# Reshaping a minibinder against Si:dkeyp-101e12.1

The target is Si:dkeyp-101e12.1, a protein from the fish group Ovalentaria, and the sequence used here may be just one domain of it. Its site combines strands, a helix and nearby loops, with hydrophobic side chains lying beside acidic ones and exposed backbone.

Target sequence: MRLTTIPLTSKFLGELDRQTDNLMKVFNSKGGAAGRKMAAIMAQMDNNEDINVRRDCVLSCLSIYLNEDLDTLVKEHVDIDSREAEADIAEKTMGIYTVRAEGHGPDGPGDGRFADVGVVLEGVEVLHSLQSVSHACVMLYGLIYALNLSYPKNLKRTFEVYQKILMDLDSTKLSPKVQALKLKLLQ

Starting binder, 69 residues: VRKRRRRRRRRDKILERLTKILPKLYRRYGKKKPKDRKERIEKYKQAFEIFLRLFFQFEPQESEEDFKK

Predicted structure:
């Protein structure tokens, strides 16, 4: 089954939302430093009911659960027009950038966290004006799959979960970590 | 009409950006390379058109407010 016949964003985010309660149970059962890090992230969801905040937190916890770090893809910029931001983007081989929302007003419309979210490939901003980090993850995943690229090595299992659990694409051979997670989600 | 034209222009800009970087992307992240140049060009074009179709299914804002930005 190919991506051309499956709505990418609605399938990815819909399945993420559907699995969130079970994923959180799995995250809560993990101890140690990873467990404490995930618990801190999940506490942020209690302070904000925005769906994009929830999705971003769950995806971040997922990478930590898999002994990876989604934050390695994400770079925050305060001033996207600065020479430092331009240099950072020009050197980025694959990643997500965020631009912090300016202002000191109360919570804005939507999640209010970002003035911009985009995707960078080989120093080029190929996507911009995305709604959230989770939306950028969906789009980056879609680019990787459609162009038949390899997953980032440091997020190999994270992207395997995107593909084989959230999108259910070519899901007949699972790595041991992803198979274990899938079994826990079925319980 | 104006919304369709704006979508086509955005798609063309994304295609241009991806086309410029495709050789570097495949060198760094590619699994397999097409056998010849013609097959390579057609495969890239097909993959990009598929991605744009999926992307435009999830376009969060094409309101007149976004247009005026």
């Amino acid at each position: 089954m190919r991506l051309t016949t499956i709505p990418l964003t609605s399938k990815f985010l819909g399945e993420l939302d559907r699995q969130t309660d079970n994923l959180m149970k799995v995250f809560n059962s993990k101890g140690g430093a990873a467990g404490r890090k995930m618990a801190a992230i999940m506490a942020q969801m209690d302070n904000n009911e925005d769906i994009n905040v929830r999705r971003d937190c769950v995806l971040s916890c997922l990478s930590i659960y898999l002994n990876e770090d989604l934050d390695t893809l994400v770079k925050e910029h305060v001033d996207i027009d600065s020479r430092e931001a331009e240099a950072d983007i020009a050197e980025k081989t694959m990643g997500i950038y965020t631009v912090r929302a300016e202002g000191h007003g109360p919570d804005g419309p939507g999640d209010g966290r970002f003035a911009d979210v985009g995707v960078v490939l080989e120093g080029v901003e190929v996507l911009h004006s995305l709604q959230s980090v989770s939306h950028a993850c969906v789009m980056l995943y879609g680019l990787i799959y459609a162009l038949n690229l390899s997953y980032p090595k440091n997020l190999k299992r994270t992207f395997e979960v995107y593909q084989k659990i959230l999108m259910d694409l070519d899901s007949t051979k699972l790595s041991p970590k992803v198979q274990a997670l899938k079994l826990k989600l079925l319980q | 009409v104006r919304k369709r034209r704006r979508r086509r222009r955005r798609r063309d800009k994304i295609l241009e950006r991806l086309t410029k970087i495709l050789p570097k992307l495949y060198r760094r992240y590619g699994k397999k390379k097409p056998k010849d140049r013609k097959e390579r060009i057609e495969k890239y074009k097909q993959a990009f058109e598929i991605f744009l179709r999926l992307f435009f299914q999830f376009e969060p804002q094409e309101s007149e407010e976004d247009f005026k930005k």

All structures here are predicted, and every effect on binding is computed from them rather than measured. Each variant is made from the best design so far, and swaps always refer to the binder.

## The first helix and the loop after it

The first variant combines R28Q and A47G. Binder Arg28, in the first helix, rests against target Thr93 and forms a salt bridge with target Glu122, while Ala47, in the second helix, touches target Leu147. Given these swaps, predicted binding drops. No reliable pose emerges. Losing the bridge or loosening a helix with glycine could each be responsible.

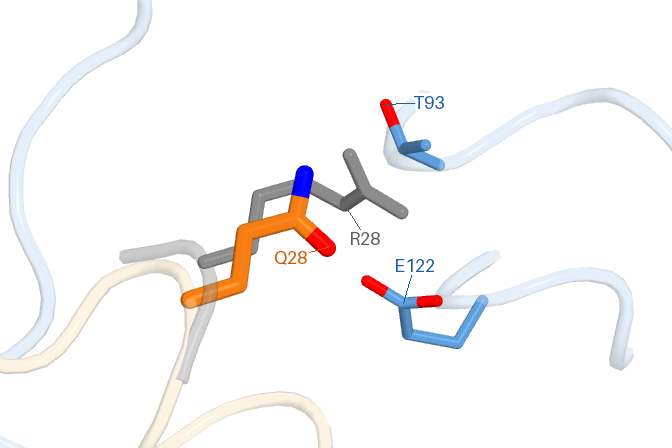
R28Q near target Thr93 and Glu122, with the old side chain gray, the new one orange and target residues blue. The close-ups each come from a single predicted structure, whose polar contacts are dashed; the text follows the consensus of the predictions, so the two can differ.

K31W replaces a binder loop lysine that lies against target Asn148 and Leu149. As modeled, it appears to impair binding severely. The binder cannot be placed with confidence, perhaps because a rigid ring fits poorly where a flexible chain sat.

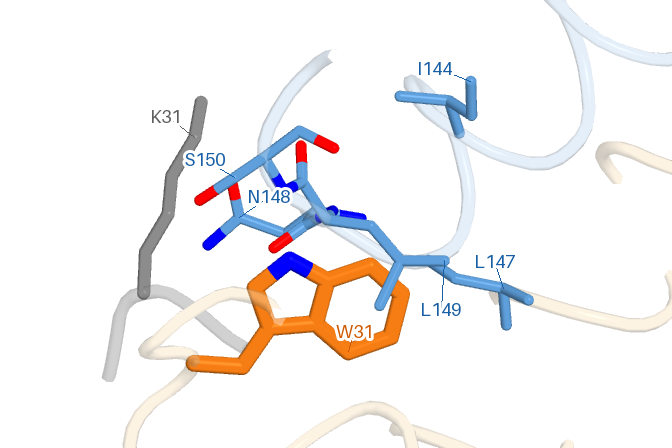
K31W overlaid on the earlier pose, near target Leu147, Asn148, Leu149 and Ser150.

R17G and R28P both alter the first helix. Binder Arg17 touches target Val124 and hydrogen bonds to the backbone of target Glu125, while Arg28 pairs with target Glu122. The swaps leave the predicted hold far looser than that of the best design so far. The pose is uncertain, but both remove a contacting arginine and introduce a residue that tends to destabilize helices.

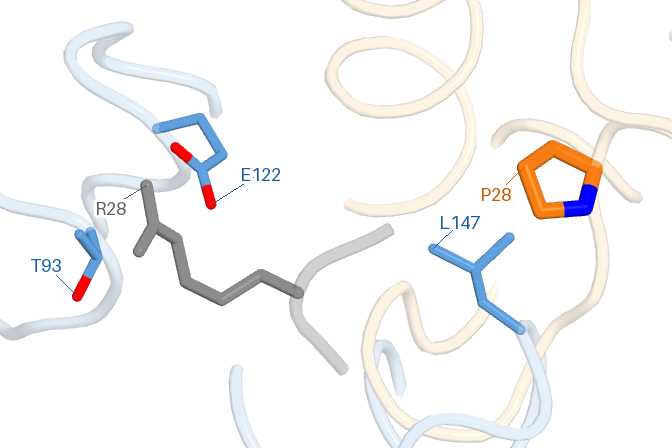
R28P overlaid on the earlier pose, near target Thr93, Glu122 and Leu147.

## The two main helices and the downstream loop

Q57E changes a binder loop glutamine that grazes target Pro7. With this swap, computed binding stays about level. Glu57 finds no lasting partner, the pose shifts, and binder Ile50 leaves target Thr4. These contacts seem to matter little here, and the swap is not kept.

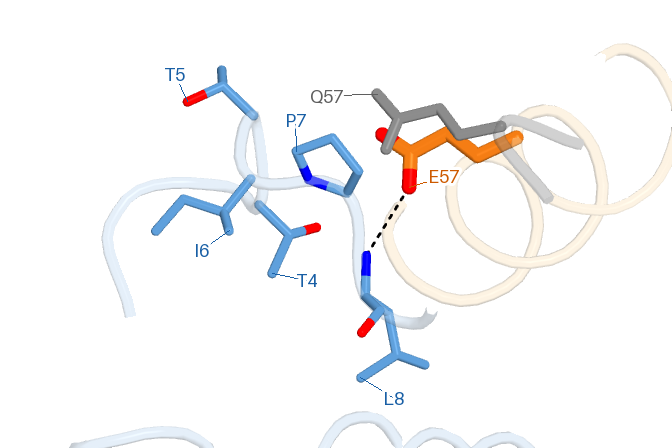
Q57E beside the target stretch from Thr4 to Leu8.

The next variant pairs R10V with L18V in the first helix. Binder Arg10 hydrogen bonds to the backbone of target His128, and Leu18 brushes target Leu121, Val126 and Leu143. The modeled pair appears to leave binding essentially unaffected. In a shifted pose, Val10 has no stable contact, Val18 meets target Val126, and the second helix trades some contacts for others. Gains may offset losses, and the starting design stays.

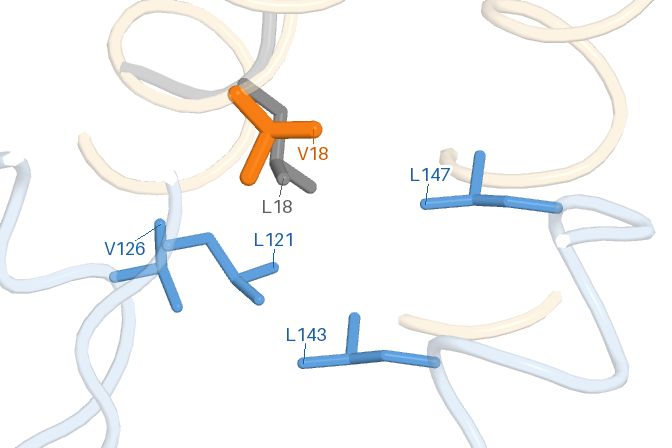
L18V among target Leu121, Val126, Leu143 and Leu147.

R28F, on its own, replaces the arginine that contacts target Thr93 and Glu122. It leaves the predicted hold much looser, with no dependable pose. Phenylalanine cannot pair with a carboxylate, which suggests that bulk is no substitute for charge here.

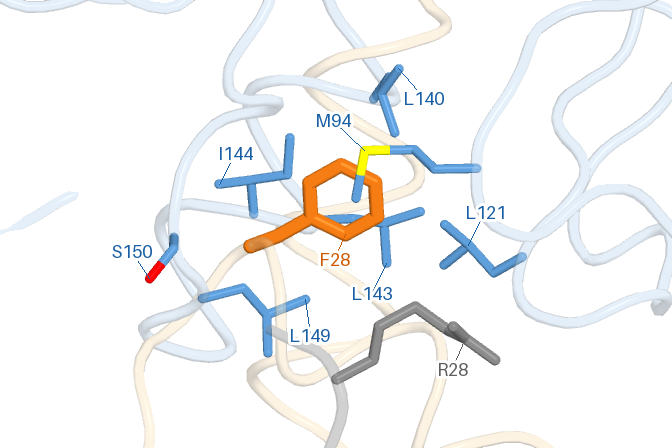
R28F overlaid on the earlier pose, with target Met94, Leu121, Leu143 and Leu149.

F51L and F55R change two aromatics in the second helix. Binder Phe51 lies against target Leu127, Gly142 and Leu143, and Phe55 against target Leu127 and Met139. Given both swaps, predicted binding rises sharply, and this becomes the best design so far. Leu51 makes only light contact, while Arg55 hydrogen bonds to the backbone of target Glu125 and leans on target His128. The binder shifts, bringing its Ile50 onto target Leu147 and its Leu54 onto target Leu143. The helix may sit better this way, though neither swap can be credited alone.

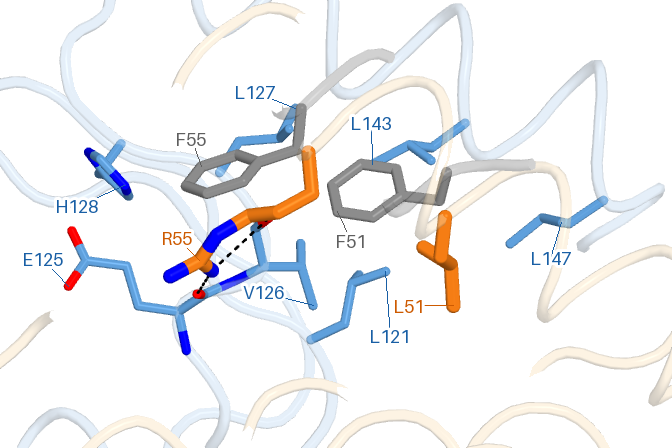
F51L and F55R, with the old binder overlaid on the new pose, near target Glu125, His128, Leu143 and Leu147.

L54E alters a second-helix leucine nestled against target Leu3, Met139 and Leu143. In the model, it appears to weaken binding greatly. No trustworthy pose results, probably because burying a charge among these hydrophobic side chains is costly.

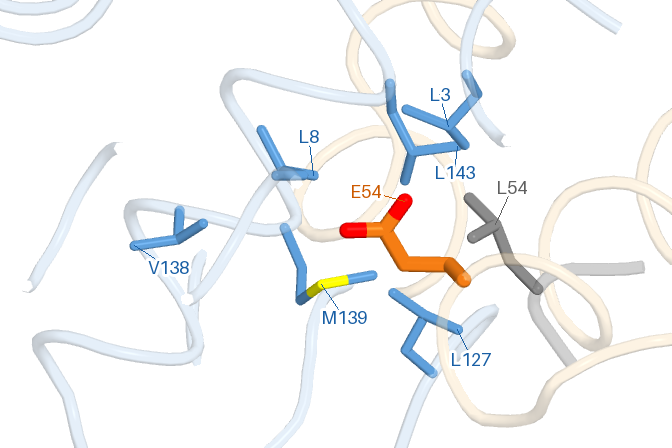
L54E overlaid on the earlier pose, near target Leu3, Leu127, Met139 and Leu143.

E49W and E62W replace two binder glutamates. Glu49, in the second helix, skims target Met1, and Glu62, in the following loop, has no regular partner. The swaps leave the predicted hold tighter, and both are carried forward. Trp49 makes no steady contact, but Trp62 settles against target Leu8, Met139, Gly142 and Ala146, with a backbone hydrogen bond to target Ile6. The pose also shifts, so that binder Lys3 and Arg6 reach target Asp81 and binder Arg7 pairs with target Asp116. Covering the hydrophobic patch is a plausible explanation, although neither swap is tested alone.

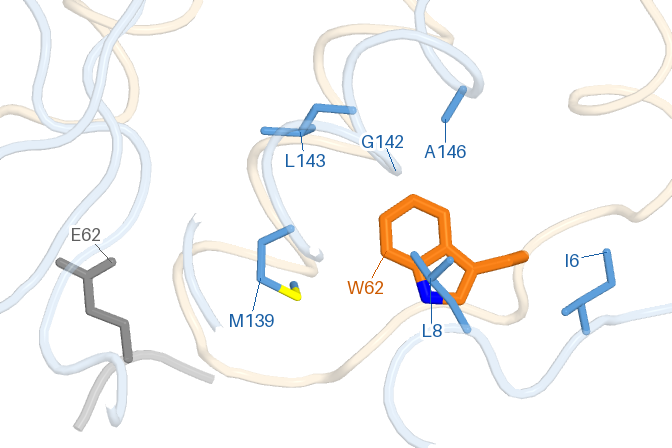
E62W, with the old binder overlaid on the new pose, near target Ile6, Leu8, Met139, Gly142 and Ala146.

R55Q replaces the arginine that bonds to the backbone of target Glu125 and touches target His128. With it, computed binding rises, giving a new best design so far. Gln55 hydrogen bonds to the backbone of target Val126. Farther away, binder Arg6 gains contact with target Glu86 and the like-charged Arg83, while a few other contacts lapse. A neutral amide may suit this strand, since bonding to backbone needs no charge.

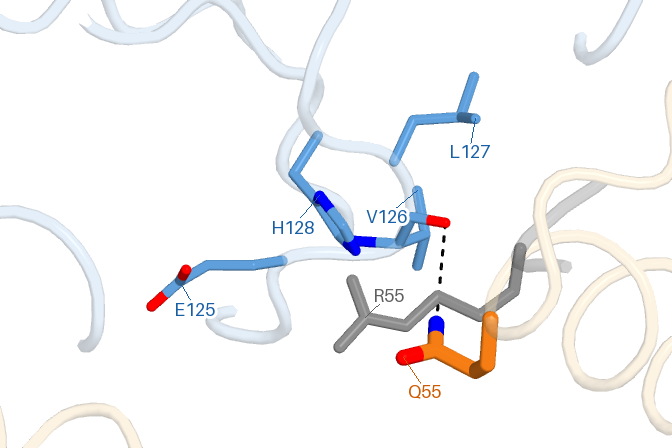
R55Q beside target Glu125, Val126, Leu127 and His128.

R53D comes together with Q57E. Binder Arg53, in the second helix, has no consistent contact, and Gln57 now grazes target Leu127 and His128. The modeled combination appears to impair binding severely. Neither new residue engages the target, the pose shifts, and binder Arg6 loses target Asp81 and Arg83. Local contacts do not explain so large a change, though the added negative charge or aspartate's poor fit in helices might.

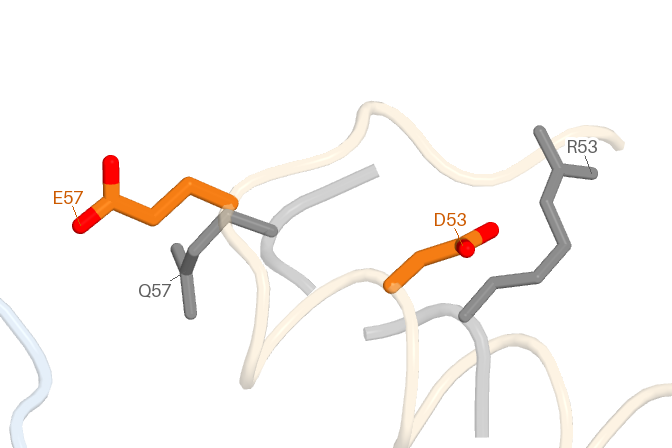
R53D and Q57E, with the old binder overlaid on the new pose and no target residue close enough to draw.

## Along the first helix and out to the third

I21L is also paired with Q57E. Binder Ile21 sits against target Leu121, Glu122 and Val124, while Gln57 lightly meets target Leu127 and His128. The pair leaves the expected hold looser. Leu21 retains only target Val124, and Glu57 has no stable partner. Isoleucine's shape may fit better, but Q57E could also carry a cost in this pose.

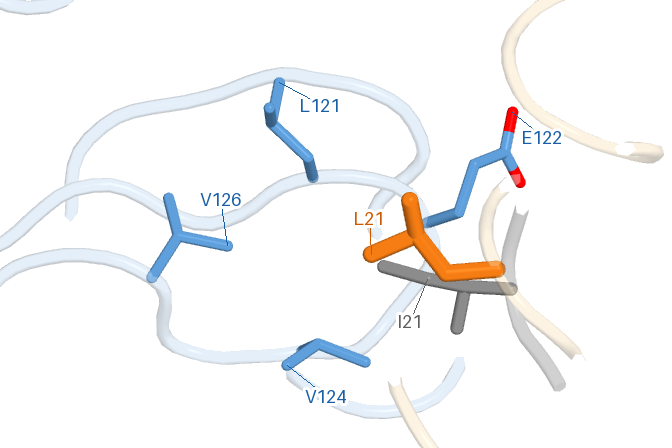
I21L near target Leu121, Glu122, Val124 and Val126.

I14T changes a first-helix isoleucine that just reaches target Val124. Given this swap, predicted binding falls. Thr14 has no lasting contact, and although binder Gln55 gains a bond to the backbone of target Glu125, binder Arg6 and Arg7 lose contacts around target Asp81, Arg83 and Glu86. The isoleucine may help position the start of the helix.

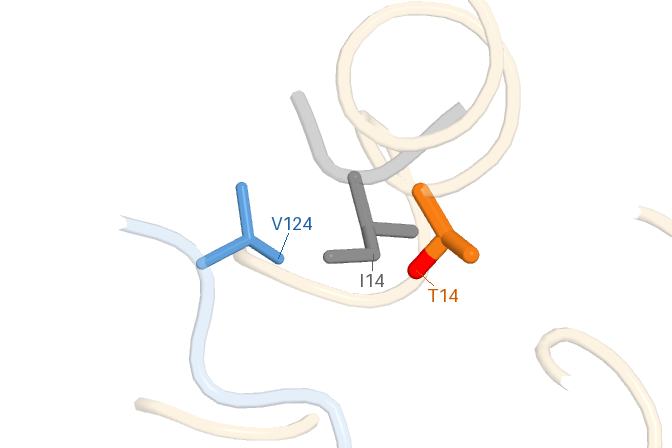
I14T beside target Val124.

R11F replaces a first-helix arginine resting on target His128. As modeled, it appears to weaken binding greatly. Phe11 does not take over that contact, and binder Arg6 parts from target Asp81 and Arg83. Arg11 may steady this whole end of the binder.

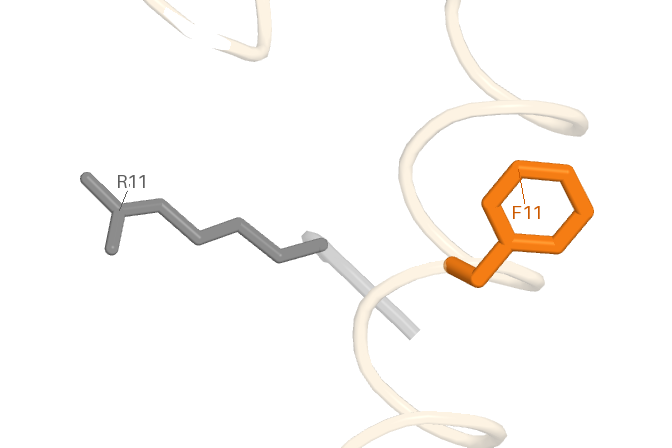
R11F, with the old binder overlaid on the new pose and no target residue close enough to draw.

R28Y returns to the arginine that touches target Thr93 and pairs with target Glu122. It leaves the predicted hold far looser. Tyr28 hydrogen bonds to that glutamate and touches target Leu149, but the salt bridge is gone. The pose shifts, with binder Arg10 gaining contacts and binder Arg6 losing some. Every variant lacking Arg28 fares worse, which points to a need for its charge.

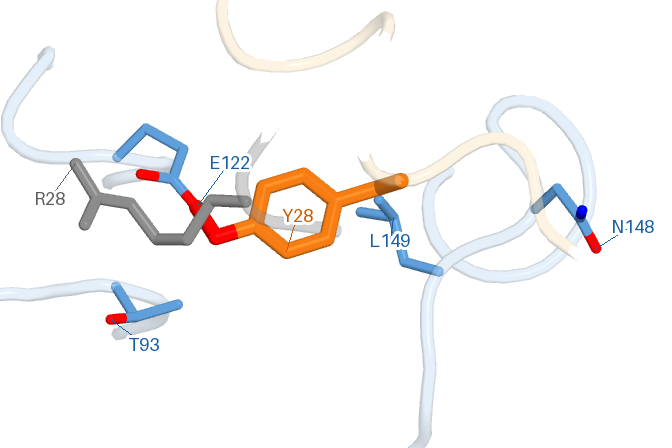
R28Y, with the old binder overlaid on the new pose, near target Thr93, Glu122, Asn148 and Leu149.

R10I removes an arginine that, in the best design so far, forms a salt bridge with target Glu125. With this swap, computed binding drops. Ile10 only brushes the glutamate, and binder Arg6 loses target Asp81 and Arg83. The bridge is absent from the starting design, which may be why the earlier variant containing R10V is tolerated.

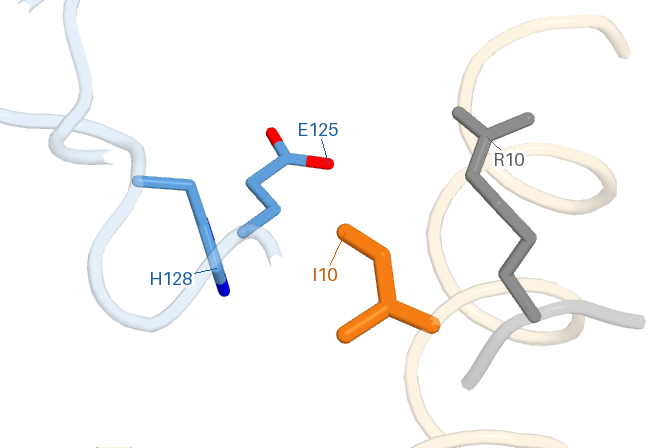
R10I, with the old binder overlaid on the new pose, near target Glu125 and His128.

E65R reverses the charge of a third-helix residue that skims target Leu3. The modeled swap appears to leave binding about the same, and it is not kept. Arg65 makes the same faint contact, so charge probably matters little here.

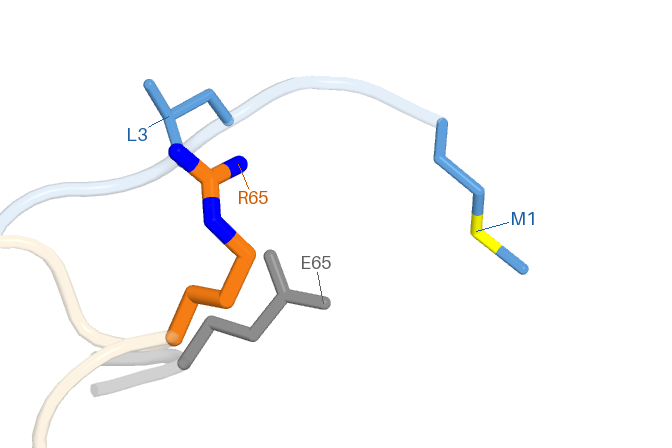
E65R near target Met1 and Leu3.

## What this target wants

The best design overall is the one produced by R55Q, which differs from the start by E49W, F51L, F55Q and E62W. It is predicted to bind far better than the starting design, and its interface is modeled with confidence.

Final binder: VRKRRRRRRRRDKILERLTKILPKLYRRYGKKKPKDRKERIEKYKQAFWILLRLQFQFEPQWSEEDFKK

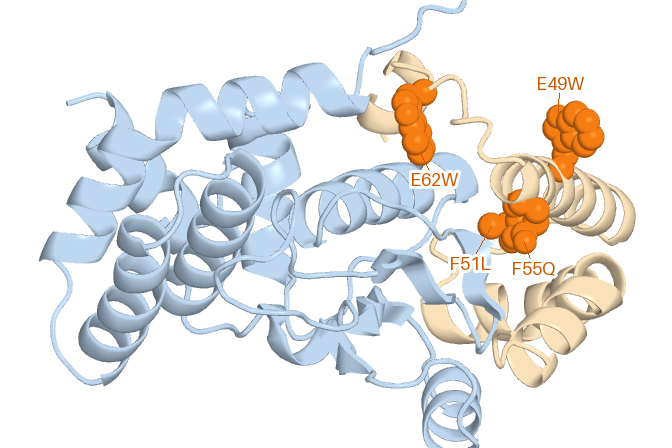
The whole final complex, with the target pale blue, the binder pale orange and side chains that differ from the start as orange spheres.

The predictions favor arginines along the binder's first helix, mostly facing acidic partners: Arg6 at target Glu86, Arg7 at target Asp116 and Glu125, Arg10 at target Glu125, Arg11 at target His128, and especially Arg28 at target Glu122. Binder Ile21, Leu25, Tyr26 and Tyr29 cover the surface around target Leu121 and Leu149, though of these only position 21 is varied. Isoleucine is preferred to threonine at binder position 14, and lysine to tryptophan at 31.

Across the rest of the interface, they favor hydrophobic side chains on the target helix spanning Met139 to Leu147, supplied by binder Ile50, Leu54, Trp62 and Phe67. Leucine at binder position 51 does well alongside a polar residue at 55, with glutamine preferred to arginine for reaching the target's strand backbone.

The predictions discourage putting an acid at binder position 54, trading salt-bridging arginines for uncharged residues, combining glycine and proline in the first helix, and making positions 53 and 57 both acidic. Because the modeled pose moves as swaps accumulate, a position that seems dispensable in one design deserves another look in the next.